# Interface swaps in a minibinder against an iron-only hydrogenase system regulator

The target was a bacterial iron-only hydrogenase system regulator.

Target sequence: MNRRIGVIGIVIEEPRLVSEKVNAIISQHGDIVLGRMGIPRPEYQVGVVSLIIEGTTDEIGSLTGRLGNIPGVTVKSALTTKTLQKEQDHD

Starting binder sequence: MEVEIKSIEKIVDNEEAKIYKITLTDGTISIIGFFKNGMILEQINNPKVRKRFEKIFNELYTASDIGDREKMKELIKRLEKILEELRQ

Backbone model:
């Protein structure tokens, strides 16, 4: 029940070296990804990825931690400051 | 809970972009866009649907990140085949 929603910004330097690993890690957390936008800048050997995410603190920490351990990958997040609770169903 | 693809629409198909709208039986909408500059936009509101495309998405994102335009063209054609096979 410790859910947060927010955005994760990812900068990938030297994508030929690390992008496959980056994308595999994101895929392993696909359950928390609501949306993704990626823009390559191959002229600079850089890729930029933005993820919209909703997940538990542990799931988000796993994603950001694993990505941040990759040399050349910078990760920053902006998340809700409170743990989200489901409200009454609007259906 | 069985969520199936209700419809697939190619809402943009030109030299600047290819954009697909996927409507599920539960009313949710997912969008996948591929742009001339290499940008990929993905908004898939259902984790099970995202999981179905996981492997091809990993290949697409990696090819995009490294700027491999020919591989991107090949992968987009493969995705189109997958989407057609899933249409109901």
């Amino acid at each position: 029940m410790n859910r947060r929603i927010g955005v994760i910004g990812i900068v990938i330097e030297e994508p030929r070296l690390v992008s496959e690993k980056v994308n595999a890690i994101i895929s392993q957390h696909g359950d928390i990804v609501l949306g993704r936008m990626g823009i390559p800048r191959p002229e600079y050997q850089v890729g930029v990825v933005s993820l919209i995410i909703e997940g538990t603190t542990d799931e988000i920490g796993s994603l950001t931690g694993r990505l941040g351990n990759i040399p050349g990958v910078t990760v920053k997040s902006a998340l809700t400051t409170k743990t989200l609770q489901k409200e009454q169903d609007h259906d | 809970m069985e969520v199936e693809i209700k419809s697939i629409e190619k809402i943009v198909d030109n030299e600047e972009a290819k954009i697909y709208k996927i409507t599920l039986t539960d009313g949710t909408i997912s969008i996948i866009g591929f742009f001339k500059n290499g940008m990929i936009l993905e908004q898939i509101n259902n984790p099970k649907v995202r999981k179905r495309f996981e492997k091809i998405f990993n290949e697409l994102y990696t090819a995009s990140d490294i700027g491999d335009r020919e591989k991107m063209k090949e992968l987009i054609k493969r995705l189109e085949k997958i989407l057609e096979e899933l249409r109901q």

All structures and binding effects were computed rather than measured, and may be mistaken.

## The binder's pairing strand and adjoining helix

The first design, E42→Y/D65→Y/G67→I, was predicted to bind far more weakly than the starting binder. Originally, binder E42 shared a backbone hydrogen bond with target R36, D65 hydrogen-bonded to target S19 and N23, and G67 grazed target P42. The variant could not be placed reliably, so the cause remained unclear. The starting binder stayed the best design so far, the basis of each new design until one surpassed it.

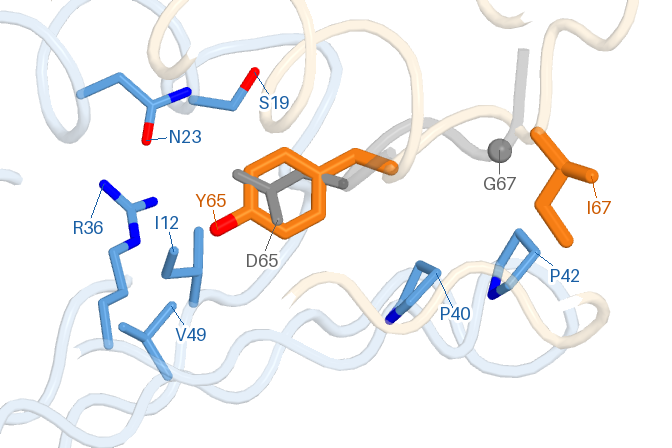
Binder swaps D65→Y/G67→I near target S19, N23 and P42, with old side chains gray, new ones orange and target residues blue. Only one of the repeated predictions is pictured each time, with dashes for its possible hydrogen bonds; the text goes by what most predictions agree on, which may be fewer bonds.

Following T62→D/S64→V, the binder was predicted to bind more weakly. Aspartate preserved threonine's contacts with target E20 and N23, while valine packed against target G38, I39 and P40, where serine had only brushed P40. Binder M72 also reached target P40, but L41 lost target M37 and N58 its hydrogen bond to target S27. The added packing apparently did not compensate.

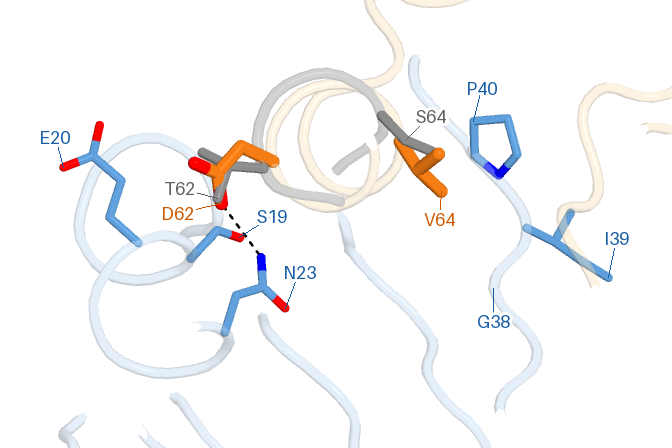
T62→D/S64→V beside target E20, N23 and G38 to P40.

The L41→Y/E42→L/S64→G variant's predicted affinity decreased. Binder L41 had rested against target M37, which tyrosine only skimmed. Binder L42 kept the backbone bond to target R36, and G64, like serine, hardly engaged target P40. Binder R50 exchanged its hold on target V33 for a salt bridge with D31.

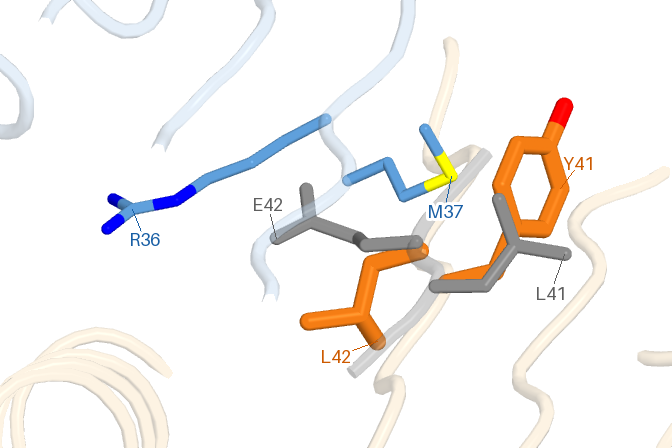
L41→Y/E42→L opposite target R36 and M37.

For E54→N/I66→Y, modelled binding was weaker than that of the best design so far. Asparagine retained the hydrogen bond to target S27 without glutamate's packing. Tyrosine covered target P15 and R16, as isoleucine had, and added a backbone hydrogen bond to R16. The cost may have lain elsewhere, since binder L41, R50 and N58 lost contacts with target M37, V33 and S27, respectively.

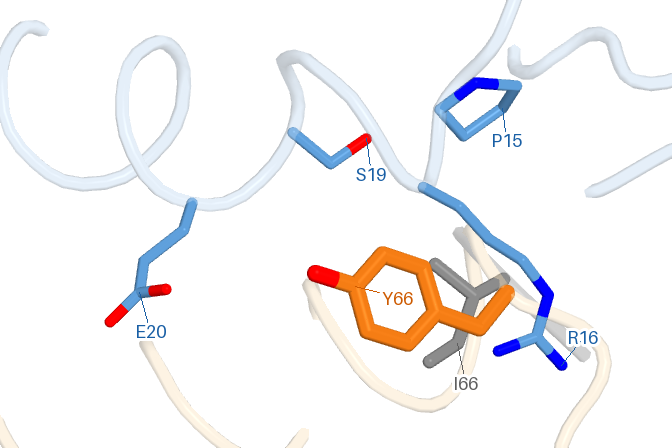
I66→Y beside target P15 and R16.

Following T62→W/D65→S, the binder was expected to bind more weakly. Tryptophan lay against target R16 and S19, abandoning threonine's contacts with E20 and N23, and serine lacked aspartate's hydrogen bonds to target S19 and N23. Neither position now bonded to target N23, a plausible cause, although binder L41 and R50 also lost contacts.

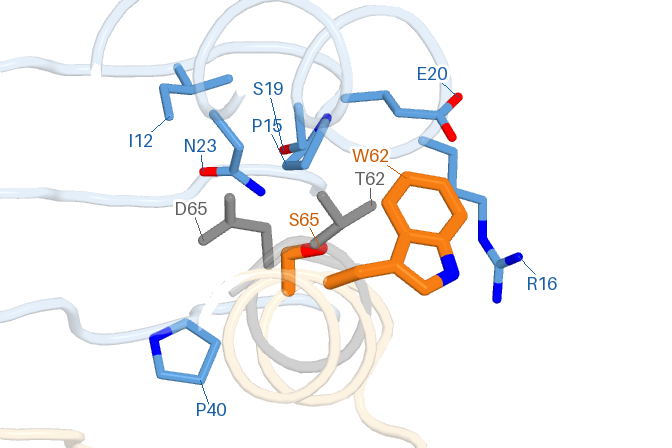
T62→W/D65→S near target R16, S19 and N23.

## The ends of the binder helix and the strand alongside

The R50→E/S64→R/D65→P variant's computed affinity decreased sharply, and no dependable pose emerged. Binder R50 had packed against target G30 and V33 and hydrogen-bonded to the V33 backbone. Glutamate cannot donate that bond, while proline cannot replace the hydrogen bonds of binder D65 and tends to distort helices. Either could have contributed, as could the bulky arginine at binder position 64.

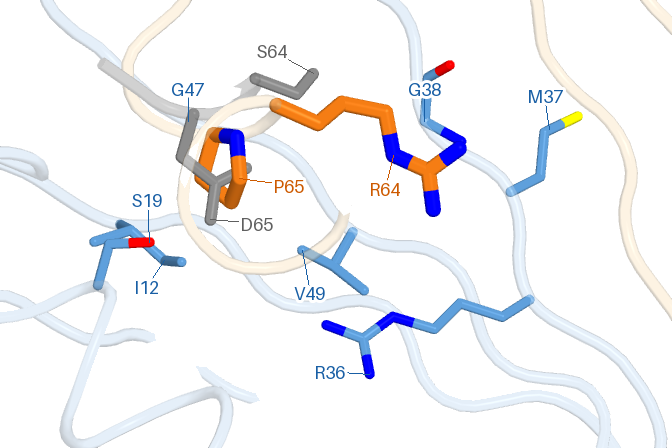
S64→R/D65→P near target S19, R36 and G38.

Predicted binding of R50→D/D65→K was far weaker than that of the best design so far. Both swaps reversed a charge, and the complex could not be modelled with confidence. In the original pose, aspartate would have sat near target D31, and lysine near target R36 at the site that bonded S19 and N23. Repulsion was therefore plausible at either end.

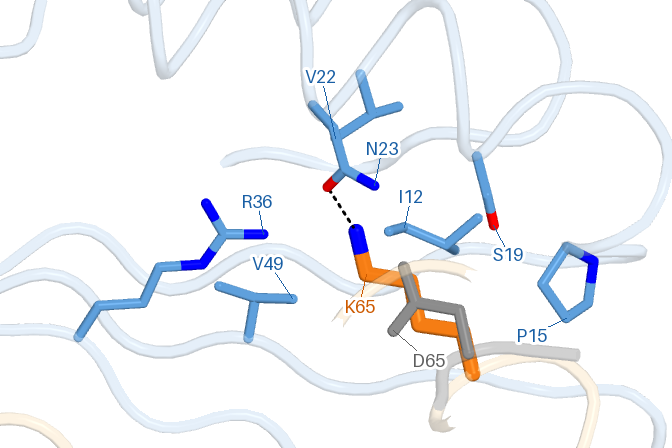
D65→K among target S19, N23 and R36.

Following M39→L/L41→M/I66→E, the binder was predicted to bind much more weakly. Binder M39 had packed against target M37 and I39, L41 against target M37, and I66 against target P15 and R16. Reshaping two hydrophobic side chains and charging a third may have disturbed both patches, but no trustworthy structure was available to show this.

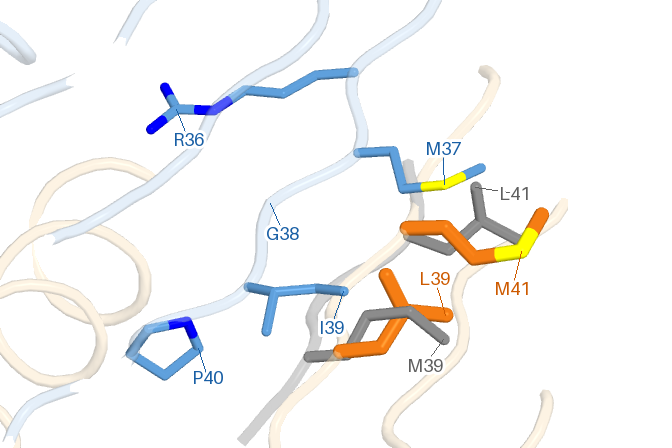
M39→L/L41→M opposite target M37 and I39.

The R50→P/N58→A/Y61→I variant's modelled affinity fell steeply. Proline and alanine made no lasting contact, forfeiting the hydrogen bonds to target V33 and S27, and binder E54 also left target S27. Isoleucine kept tyrosine's contact with target R36 and added N23. A new backbone bond from binder I44 to target L34 and a salt bridge from binder D65 to target R36 seemingly could not offset the helix's losses.

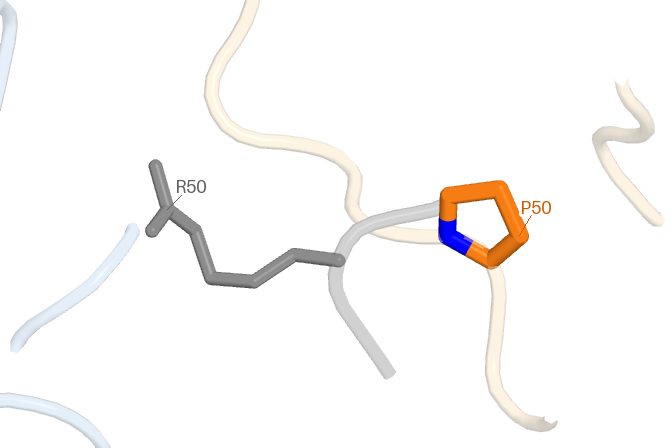
R50→P, with the old binder superimposed on the new pose and no target residue near enough to draw.

## Along the target strand and neighbouring helix

For E42→I/Y61→F/G67→D, predicted binding was about on par with that of the best design so far, and the swaps were not kept. Isoleucine preserved the backbone bond to target R36, and phenylalanine the packing against it. Aspartate settled against target P40 and P42, beyond glycine's reach, perhaps balancing packing lost by binder L41, R50 and E54.

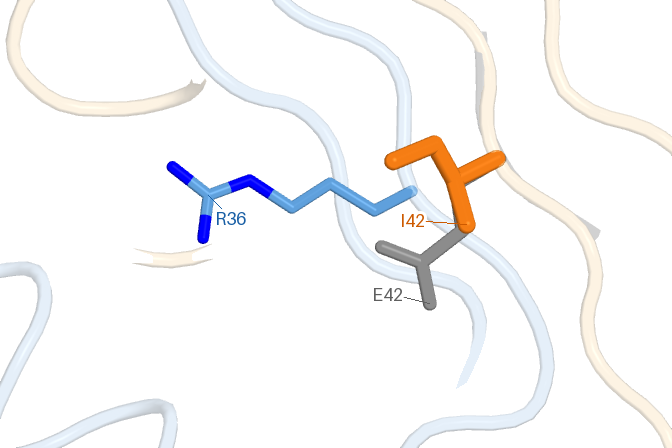
E42→I beside target R36.

Following P47→N/R50→L/S64→M, the binder was predicted to bind about as strongly as before. Leucine surrendered arginine's contacts, but asparagine met target G30, where proline had only grazed D31. Methionine extended serine's faint contact across target G38 to P40, and binder I44 gained a backbone bond with target L34. Binder R50 thus appeared replaceable in this setting, though these swaps were not carried forward.

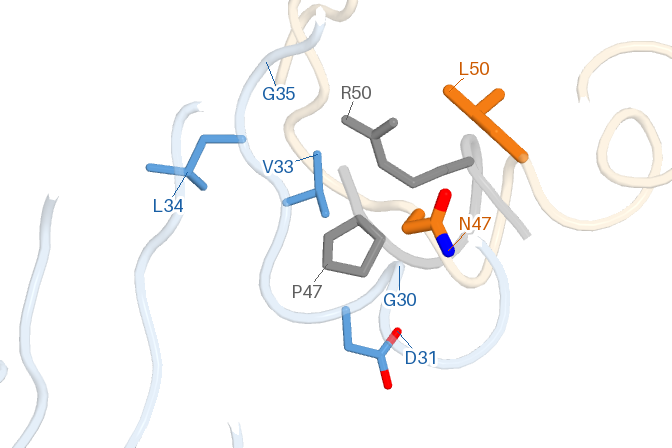
P47→N/R50→L near target G30, D31 and V33.

The E42→D/E54→V/T62→F variant's computed affinity decreased. Aspartate maintained the strand pairing, but valine could not reproduce glutamate's hydrogen bond to target S27. Phenylalanine spread over target R16, S19 and E20 without threonine's bond to N23, which binder D65 also released. As with tryptophan, an aromatic ring seemed a poor substitute on this polar face.

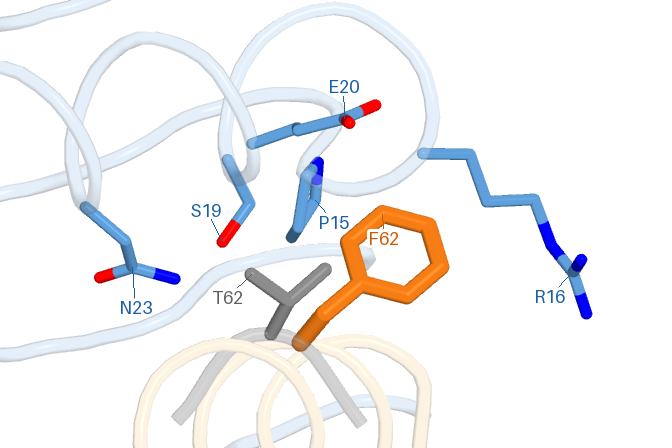
T62→F near target R16, S19, E20 and N23.

Modelled binding of Y61→F/S64→A was weaker than that of the best design so far. Phenylalanine still lay against target R36 and added G38, while alanine, like serine, only brushed target P40. Binder N58 gained packing with target N23, and binder L41 lost target M37. The contacts did not explain the outcome, since the earlier Y61→F design had tolerated that same loss.

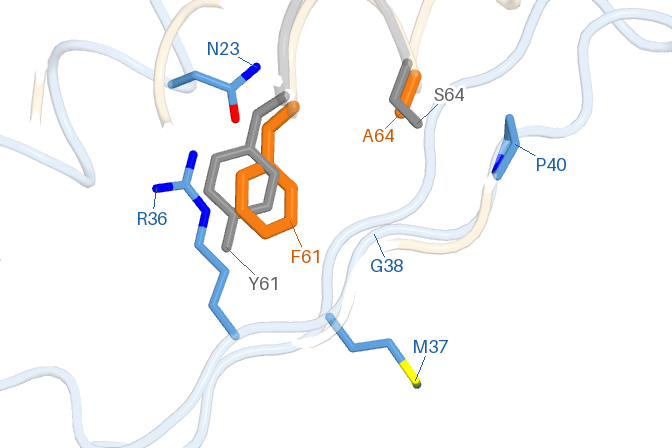
Y61→F/S64→A beside target R36, G38 and P40.

## The binder loops and helix face

Following N37→Q/Q43→N, the binder was predicted to bind more strongly, and this became the best design so far. Both loop positions stayed peripheral, binder 37 grazing target P40 and binder 43 skimming target L34 and G35. Binder N45 gained packing against target L34, while binder N58 lost its bond to target S27. A subtle loop adjustment may have helped, but neither swap could be credited alone. Both were carried forward.

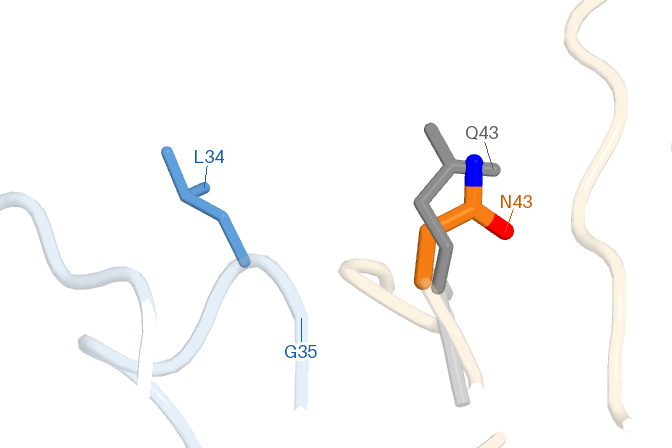
Q43→N beside target L34 and G35.

The S64→I/D65→E variant's predicted affinity decreased from that new level. Isoleucine covered target G38 to P40, which serine had scarcely reached. Glutamate kept aspartate's bonds to target S19 and N23, adding a salt bridge with R36 and packing against I12, G47 and V49. Binder T62 lost its packing against target S19, but the otherwise richer contacts left the decline unexplained.

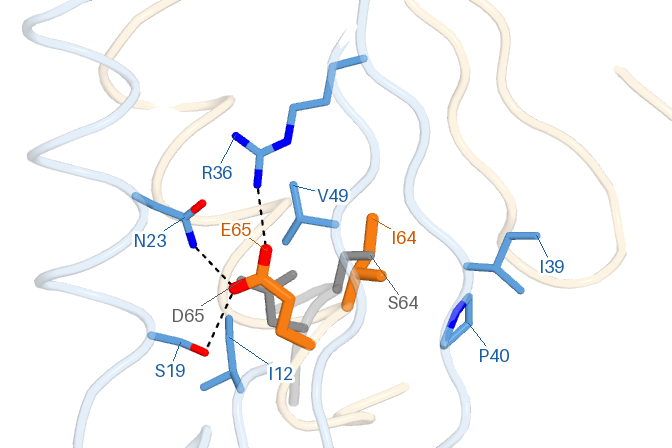
S64→I/D65→E among target S19, N23, R36 and P40.

For I44→Y/S64→V/I66→D, computed binding was far weaker than that of the best design so far, with no reliable placement. Binder I44 and S64 had made only marginal contacts, whereas I66 had rested on target P15 and R16. As with glutamate earlier, an acid may have suited the proline ring and arginine's aliphatic stem poorly, despite the nearby positive charge.

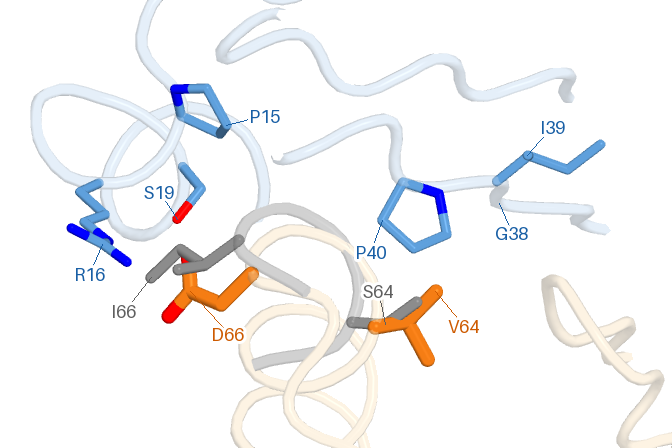
S64→V/I66→D near target P15, R16 and P40.

Following S64→L/I66→L, the binder was expected to bind much more weakly. Binder L64 firmed up serine's light contacts with target G38 and P40, and L66 retained target P15 and R16. However, binder E42, N45 and T62 lost packing against target R36, L34 and S19, respectively. Side chains that fitted locally may have unsettled the wider interface.

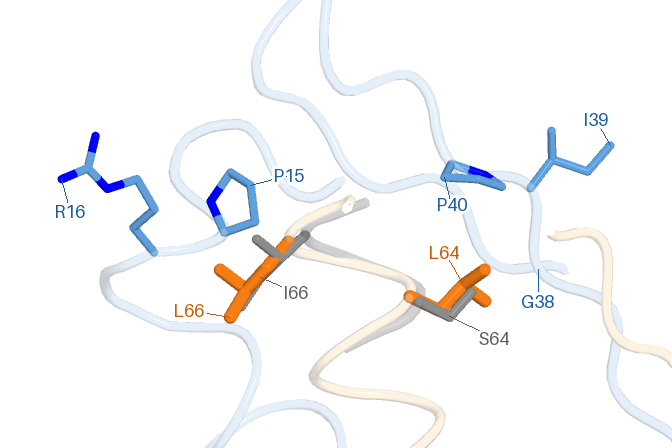
S64→L/I66→L beside target P15, R16, G38 and P40.

The N58→H/T62→S variant's modelled affinity decreased. Histidine replaced asparagine's glancing contacts with a hydrogen bond to target E20 and packing against N23 and A24. Serine kept threonine's bond to target N23 but not its packing against S19, and binder E42 lost packing against target R36. Threonine's methyl group may have mattered, though it was not tested alone.

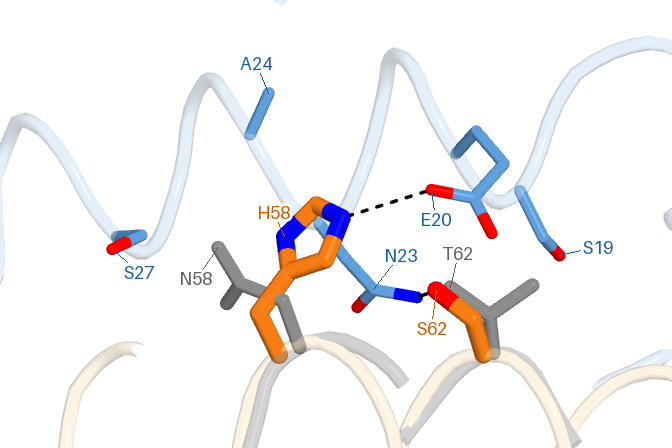
N58→H/T62→S near target S19, E20, N23 and A24.

Predicted binding of E42→D/N45→D/E54→Q was stronger than that of the best design so far, and all three swaps were kept. Binder D42 retained the backbone bond to target R36 without glutamate's packing, and D45 stayed against target L34. Glutamine preserved the hydrogen bond to target S27 and added packing there. Binder D65 gained contact with target I12 and a salt bridge with R36, suggesting a better-seated helix, although no single swap could be credited.

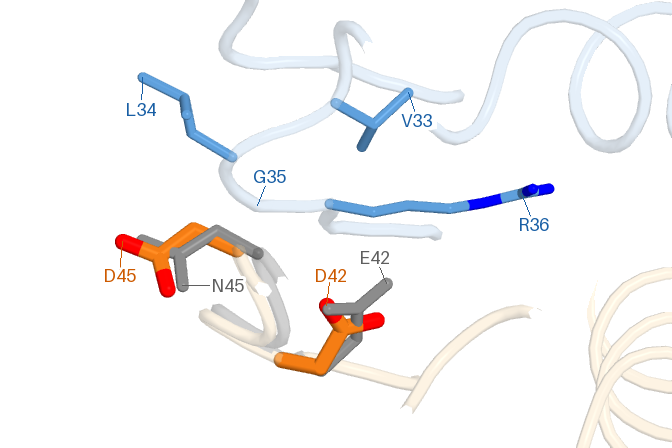
E42→D/N45→D along target V33 to R36.

## The complete interface

That design was the best overall, carrying N37→Q/E42→D/Q43→N/N45→D/E54→Q. Its interface was modelled confidently, and its predicted binding was far stronger than the starting binder's.

Final binder sequence: MEVEIKSIEKIVDNEEAKIYKITLTDGTISIIGFFKQGMILDNIDNPKVRKRFQKIFNELYTASDIGDREKMKELIKRLEKILEELRQ

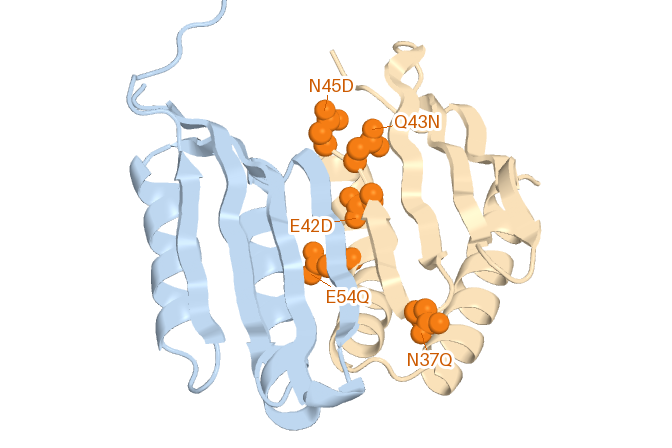
The final complex, with the target pale blue, the binder pale orange and side chains differing from the start as orange spheres.

The predictions favored a binder strand whose positions 40 and 42 paired through the backbone with target G38 and R36, with hydrophobic M39 and L41 covering target M37 and I39. Several side chains at binder position 42 preserved that pairing. In the loops, the favored combination was binder Q37, N43 and D45, the last lying against target L34.

On the binder helix, the predictions favored a long polar side chain at 54 for target S27, an aromatic ring at 61 against target R36, threonine at 62 and aspartate at 65 for target S19 and N23, and isoleucine at 66 over target P15 and R16. They disfavored every design that replaced binder T62, D65 or I66, or put an acid or proline at 50, and extra bulk at 64 never accompanied an improvement. Because swaps always came in groups, these preferences remained inferences, but additional contacts alone were an unreliable guide to stronger predicted binding.